Minibinder swaps against an arsenate reductase family protein

Target, an arsenate reductase family protein from a Myxococcales bacterium: MITLYGIPNCGSVKKAKDWLKDKGIDFQEVNWKKRPITRSEMSRFVEVKGLDVILNRRGMTWRKLGLKDQNLSPGELLDQLLEHQGLMKRPVIDKGGALIVGYDADAYEDFF

Starting binder, 73 residues: QDDFLEYLRELQEEHPEYRYIFAFILIRQGLLSEEEKEMVVEYLESEDEEDRNEAVDFLVEIYEDYIEEVEAQ

Here is the predicted structure of the unmutated complex.
């Protein structure tokens, strides 16, 4: 089972979905604006990939919240992710427990 | 005279796939705070293409947040 987590219309998410469709790969889509990522799901993403991969420290939500100047612990950063899921890089794709984050067509060829 | 509005009109031409989203934001200018508008302008003025992409994604996310709030009512 392949599950794609993201926000429709975001650029990387659209590219990932188009790539999967062009390859004939079926997937379920989770729009985290309609169904927020649960603590269990987010904790697993962080455990598998690490905070440095999951957090979008380049994004505007990170900047808006002023998190760069705060010395937040990993647990505090997880809480921020849960409260402000726009902090997450997108998409996150789960293929049978393995995760890939963001869109990279070369990486996708190896992953799928 | 709002730099945000001028940039948003330019984005409509650059990203026809987002035309409805940007048009909606143009009409409902209260969707972003003044601070958020200033941040978007700053990111769009960056020499780094990835910063511009982050600004576009932020605007898309603002629209999706609004749609979910409306649908939840």
């Amino acid at each position: 089972m392949i599950t794609l987590y993201g926000i429709p219309n975001c650029g990387s998410v659209k590219k990932a979905k188009d790539w999967l469709k062009d390859k004939g790969i079926d997937f379920q889509e989770v729009n985290w604006k309609k169904r927020p990522i649960t603590r269990s799901e987010m904790s697993r993403f962080v455990e598998v990939k690490g905070l440095d991969v999951i957090l979008n420290r380049r994004g505007m939500t990170w900047r808006k919240l002023g998190l760069k100047d705060q010395n937040l612990s990993p647990g505090e950063l997880l809480d921020q992710l849960l409260e402000h899921q726009g902090l997450m890089k997108r998409p996150v794709i789960d293929k049978g427990g393995a995760l890939i984050v963001g869109y990279d067509a070369d990486a996708y060829e190896d992953f799928f | 005279q709002d730099d945000f509005l001028e940039y948003l009109r330019e984005l409509q031409e650059e990203h026809p796939e987002y035309r409805y989203i940007f048009a909606f934001i143009l009409i409902r200018q209260g969707l972003l705070s003044e601070e958020e508008k200033e941040m978007v302008v700053e990111y769009l003025e960056s020499e780094d293409e990835e910063d511009r992409n982050e600004a576009v994604d932020f605007l898309v996310e603002i629209y999706e947040d609004y749609i979910e709030e409306v649908e939840a009512q």

The site was rich in positive charge and had two main parts. On one side, target R58, M60, R63 and K64 faced binder helix 3 and the start of helix 4. On the other, target I7, N9, C10, K33, K34 and R90 faced the rest of helix 4, with binder Y18 and I21 also reaching target N9. All structures and effects described here were computed, and none was measured by experiment.

Each mutant was made from the working design, the best one up to that point, which was initially the starting binder.

Mutant 1. For I21->Y, Y43->Q and F58->Y together, the predicted result was a loss in binding relative to the working design. Binder Y21 gave up the contact with target N9, and binder Y18 lost its hydrogen bonds to the target backbone. Q43 hydrogen-bonded to target R63 instead of lying against it, and Y58 added a hydrogen bond to target K64. The losses around target N9 may have outweighed the new bonds, but no swap could be singled out.

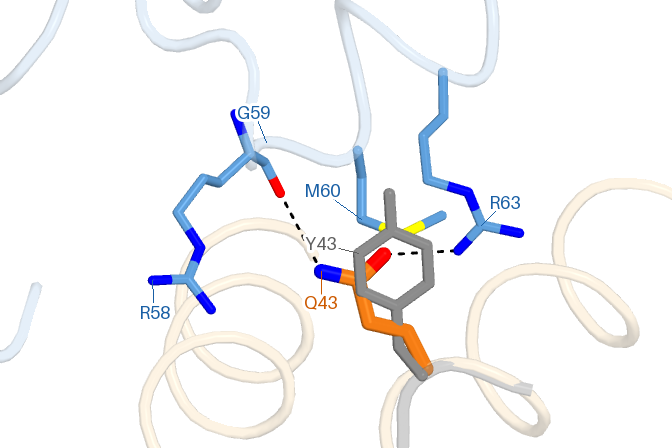
Binder Y43->Q with target R58, G59, M60 and R63, showing the old side chain in gray, the new one in orange and target residues in blue. Dashes in these pictures mark polar contacts in a single prediction; the discussion ignores those that don't recur across predictions.

Mutant 2. With V60->S introduced, computed affinity held about steady, and the swap was not kept. Valine had rested against target N9 and C10. Serine left C10 but hydrogen-bonded to the N9 backbone, suggesting that this position could accept a small polar group.

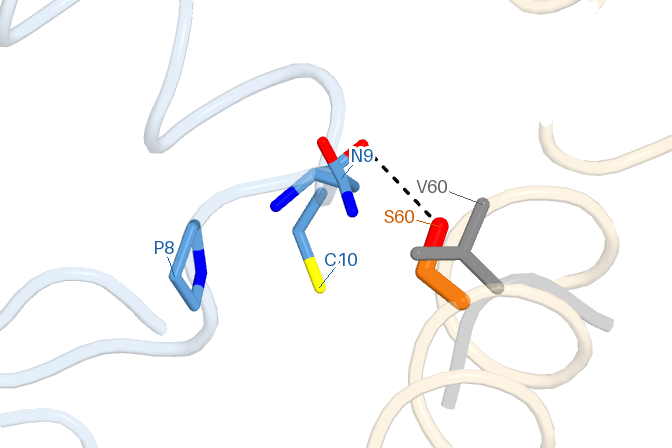
Binder V60->S with target P8, N9 and C10.

Mutant 3. For the I21->S mutant, modelled binding deteriorated. Isoleucine had leaned on target N9, whereas serine made no lasting contact. Binder E64 and E68 also slipped off target I7 and K34, respectively, so the isoleucine may have helped seat this side of the interface.

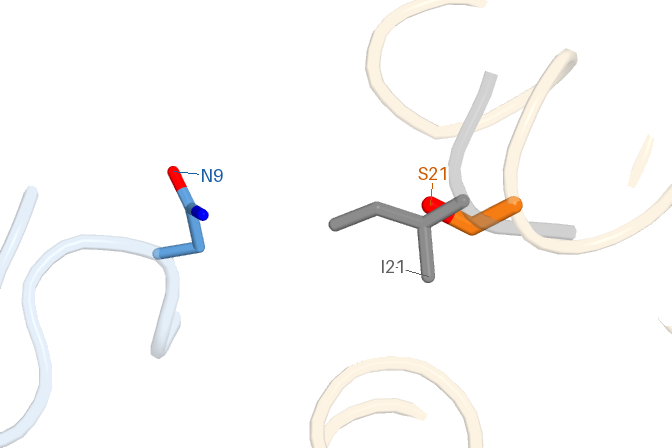
Binder I21->S with target N9.

Mutant 4. Following D48->S, E54->L and E61->R, the target was expected to be bound far worse than by the working design. No reliable binding arrangement emerged. The original acids had supplied a salt bridge to target R58 (D48), a hydrogen bond to target N56 (E54) and salt bridges to target K33 and R90 (E61). Removing all three and placing an arginine among positive residues probably spoiled the charge match.

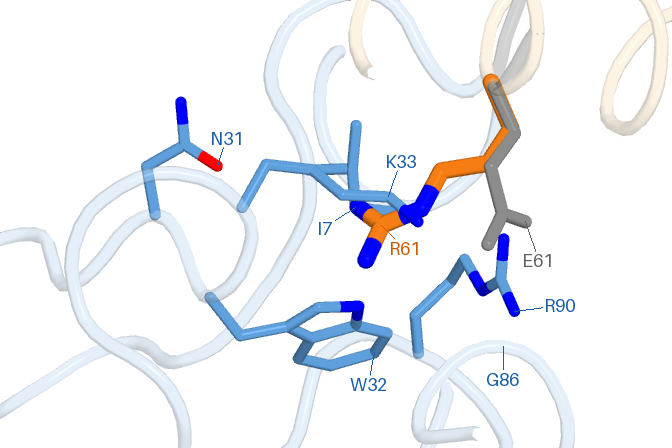
Binder E61->R, laid onto the earlier design's pose, with target I7, N31, W32, K33, G86 and R90.

Mutant 5. Against the working design, E36->V, D48->T and E61->D were predicted to make a poorer binder. V36 and T48 could not form the salt bridges to target K64 and R58. The shorter D61 still paired with target R90, but lost the bridge to K33 and the contact with I7. The weakened charge pairing was a likely cause, though each swap's share was unknown.

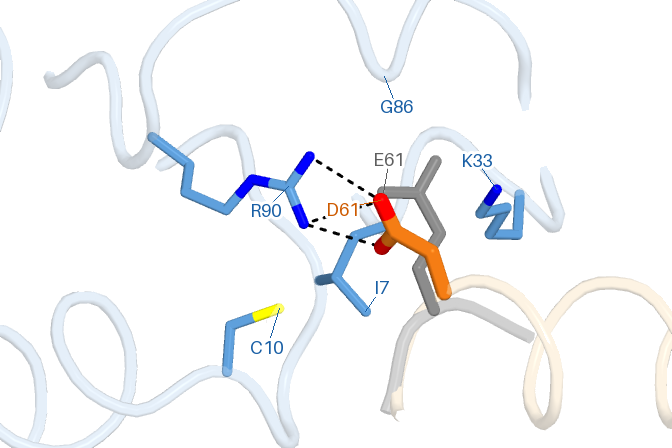
Binder E61->D with target I7, C10, K33, G86 and R90.

Mutant 6. For E42->D, the computed result was near parity with the working design, which stayed unchanged. Both acids formed a salt bridge with target R63, whose long, flexible side chain could presumably accommodate either length.

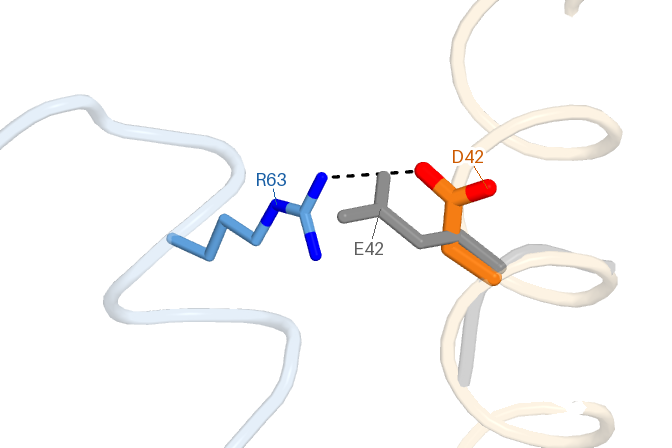
Binder E42->D with target R63.

Mutant 7. With D51->Y introduced, predicted affinity stayed about level, and the swap was not adopted. The salt bridge to target R58 gave way to a tyrosine lying against that arginine. Binder E54 and D57 gained bridges to target R90, while a few packing contacts lapsed elsewhere. Position 51 apparently did not need a charge.

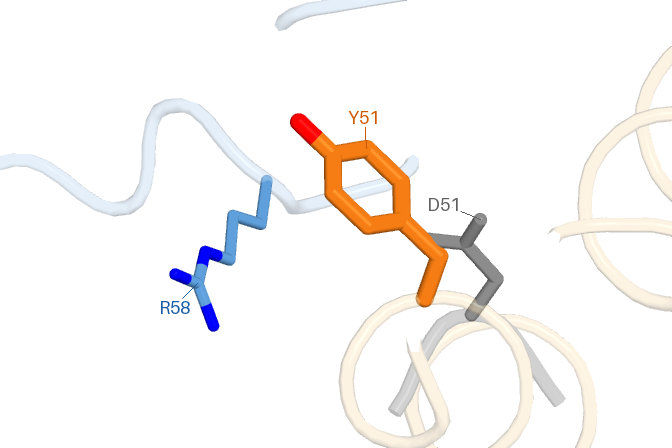
Binder D51->Y with target R58.

Mutant 8. For the V40->Y mutant, modelled binding deteriorated sharply. Valine had sat against target M60, and with tyrosine the binder could not be placed with confidence. The large ring probably had no room there.

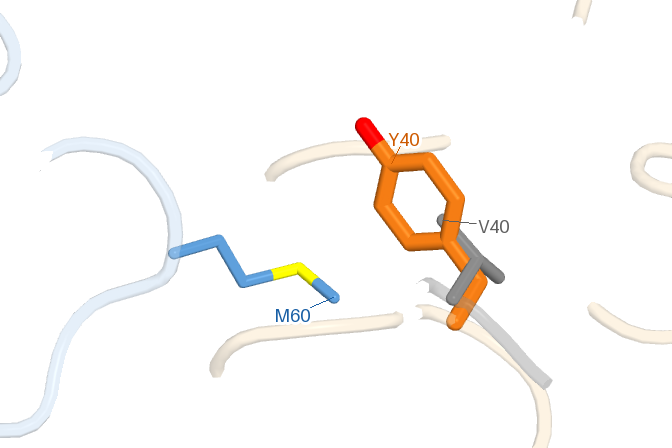
Binder V40->Y with target M60.

Mutant 9. Following M39->I, V40->A and V60->S, the target was expected to be bound about as well as by the working design, and none of the swaps was kept. I39 covered target M60, R63 and K64 as methionine had, and A40 still met target M60. S60 only grazed target N9, while binder Y43 gained contact with target G59. The patch around target M60 seemed to tolerate these compact nonpolar replacements.

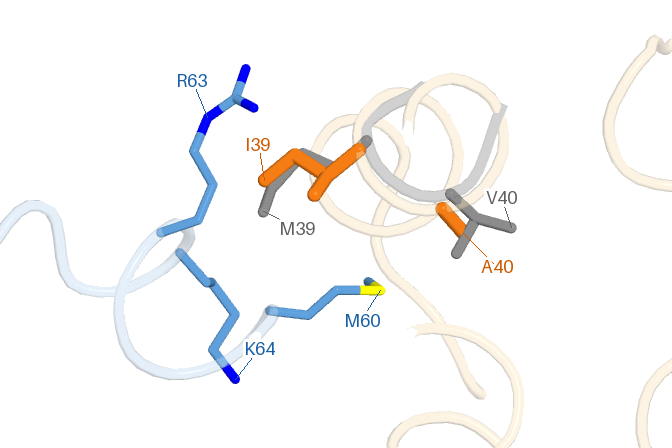
Binder M39->I and V40->A with target M60, R63 and K64.

Mutant 10. Against the working design, Y43->K was predicted to leave a poorer binder. Lysine kept the hydrogen bond to the target R58 backbone and the contact with M60, but no longer lay against R63. The flat ring probably fitted this surface better, and a positive charge between two target arginines may have added to the cost.

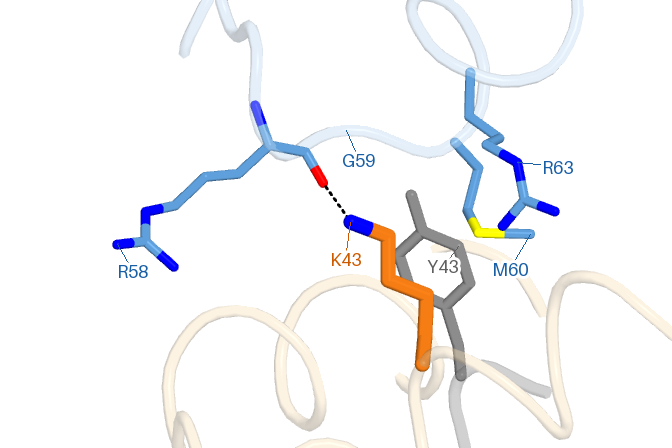
Binder Y43->K with target R58, G59, M60 and R63.

Mutant 11. For Y18->S, E36->K and E42->Q, the predicted result was a large loss relative to the working design. No dependable complex was obtained. Y18 had hydrogen-bonded to the backbone of target N9 and G11, while E36 and E42 had paired with target K64 and R63. Losing both acids and setting a lysine opposite target K64 was a plausible cause, but the swaps were not separated.

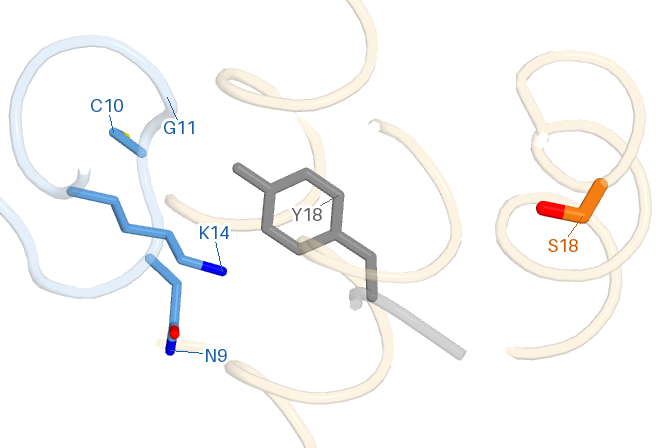
Binder Y18->S, laid onto the earlier design's pose, with target N9, C10, G11 and K14.

Mutant 12. With E17->W, Y43->L and E68->R introduced, computed affinity fell. W17 found no stable partner, and R68 left target K33 and K34, possibly through repulsion. L43 still met target M60 and R63 but could not hydrogen-bond to the R58 backbone. The binder also shifted, bringing its E6 and R9 onto the target and breaking bonds made by its Y18, which made the cause hard to assign.

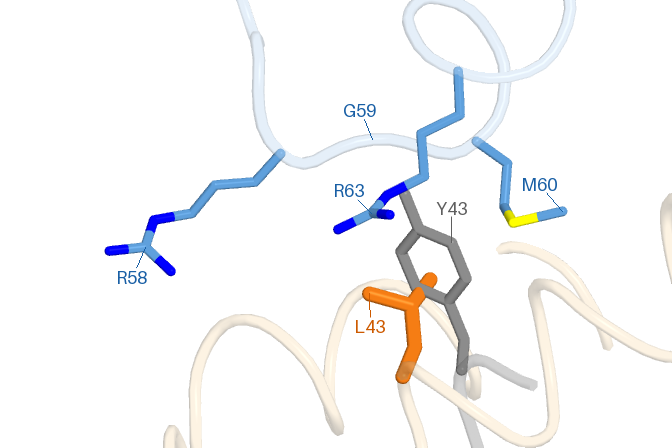
Binder Y43->L with target R58, G59, M60 and R63.

Mutant 13. For the mutant with I21->A, E42->K and A55->K, modelled binding deteriorated greatly. The prediction gave no trustworthy placement. I21 had touched target N9, E42 had paired with target R63, and A55 had brushed target M60. Two new lysines facing a positive surface probably hurt, and the smaller residue at 21 may have contributed.

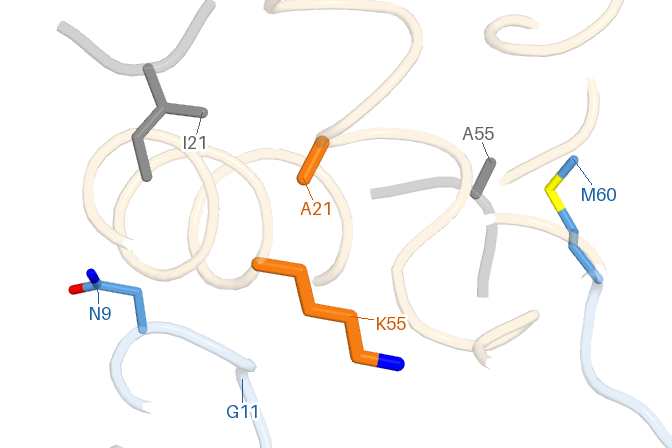
Binder I21->A and A55->K, laid onto the earlier design's pose, with target N9, G11 and M60.

Mutant 14. Following I21->S, D48->N and V60->I, the target was expected to be bound worse than by the working design. S21 again lost target N9, N48 touched target R58 without a salt bridge, and I60 kept target N9 but not C10. Since I21->S alone had been unfavorable, it may have been enough to explain this result.

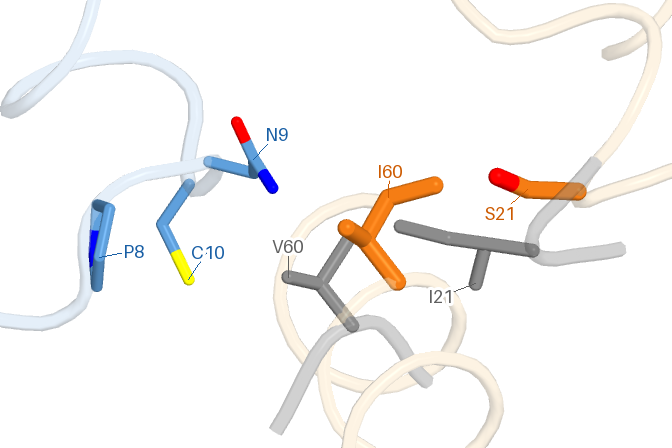
Binder V60->I and I21->S with target P8, N9 and C10.

Mutant 15. Against the working design, V40->A, D51->L and F58->Y were predicted to make a better binder, and all three were carried forward. A40 stayed against target M60, and L51 replaced the salt bridge to target R58 with nonpolar contact. Y58 still met target M60, and its hydroxyl bonded to target K64. Binder Y43 also settled against target G59. The combination may have fitted this patch more closely, but no one swap could be credited: V40->A had appeared in a neutral mutant and F58->Y in a poorer one.

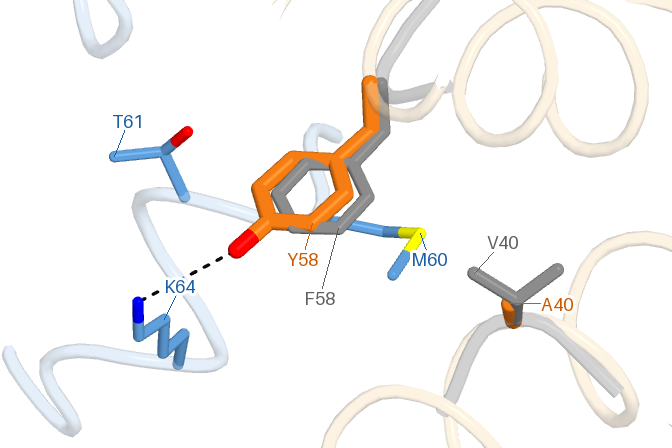
Binder F58->Y and V40->A with target M60, T61 and K64.

Mutant 16. For Y18->K, the computed result was a gain in binding, and this mutant became the working design. Tyrosine had rested on target N9 and bonded to its backbone, whereas lysine scarcely reached it. Instead, binder Y20 gained a hydrogen bond to target N9, and binder I21 regained its contact there. The benefit therefore seemed indirect, perhaps because these neighbors could approach more closely.

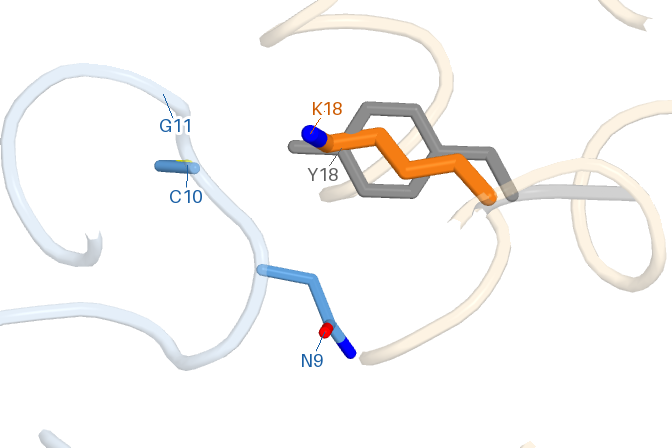
Binder Y18->K with target N9, C10 and G11.

Mutant 17. With E64->D introduced, predicted affinity fell. Glutamate had lain against target I7 and hydrogen-bonded to N9, while aspartate only skimmed them. Binder Y20 also lost its bond to target N9. Since the charge was unchanged, the missing methylene and its reach were the likely reason.

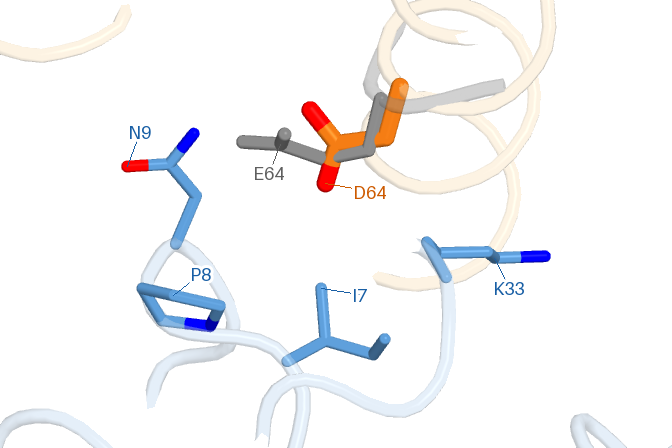
Binder E64->D with target I7, P8, N9 and K33.

Mutant 18. For the mutant with Q12->M, E64->D and E68->D, modelled binding declined. Position 12 had no regular target contact before or after. D64 kept the hydrogen bond to target N9 this time but again lost its seat on I7, and D68 fell short of target K33 and K34. Binder Y20 and I21 also left target N9. The shortened acids probably loosened this end of helix 4.

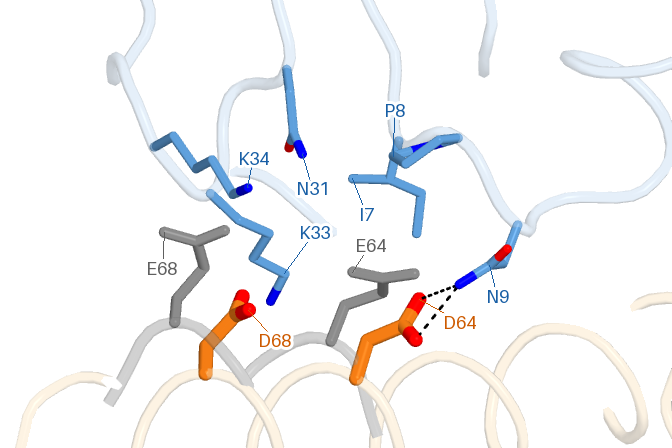
Binder E64->D and E68->D with target I7, P8, N9, N31, K33 and K34.

The best design overall was mutant 16, which carried Y18->K, V40->A, D51->L and F58->Y. It was predicted to bind far better than the starting binder, with a confidently modelled interface.

Final binder: QDDFLEYLRELQEEHPEKRYIFAFILIRQGLLSEEEKEMAVEYLESEDEELRNEAVDYLVEIYEDYIEEVEAQ

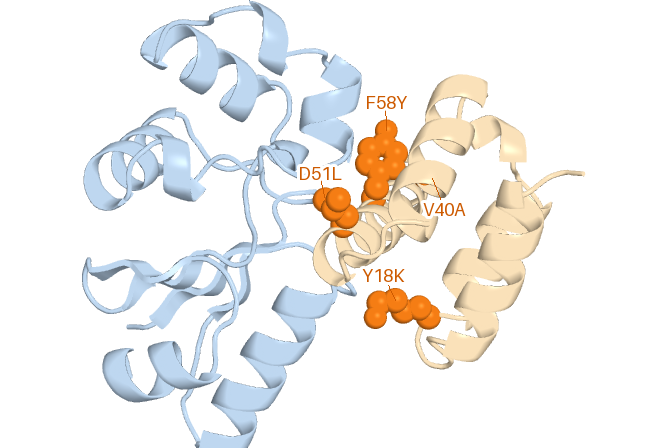
The final complex, with the target in pale blue, the binder in pale orange and side chains that differ from the start as orange spheres.

Overall, the predictions favored an acidic binder face with a close fit around target M60. That fit came from a nonpolar residue at binder 39, a small one at 40, tyrosine at 43 and an aromatic ring at 58. Around it, acids at binder 36, 42 and 48 paired with target K64, R63 and R58, respectively. Either acid served at 42, and 51 could be uncharged.

On the other side, the predictions favored isoleucine at binder 21 and the full length of glutamate at 64, with Y20 bonding to target N9 and lysine preferred over tyrosine at 18. Binder E61, D65 and E68 met the target's K33, K34 and R90 cluster, although the evidence for 61 and 68 came only from combined swaps and 65 was never varied. The changes to avoid, as modelled, were a bulky ring at 40, serine at 21, aspartate at 64, lysine at 43, and combinations that removed several acids or turned them positive opposite the target's lysines and arginines.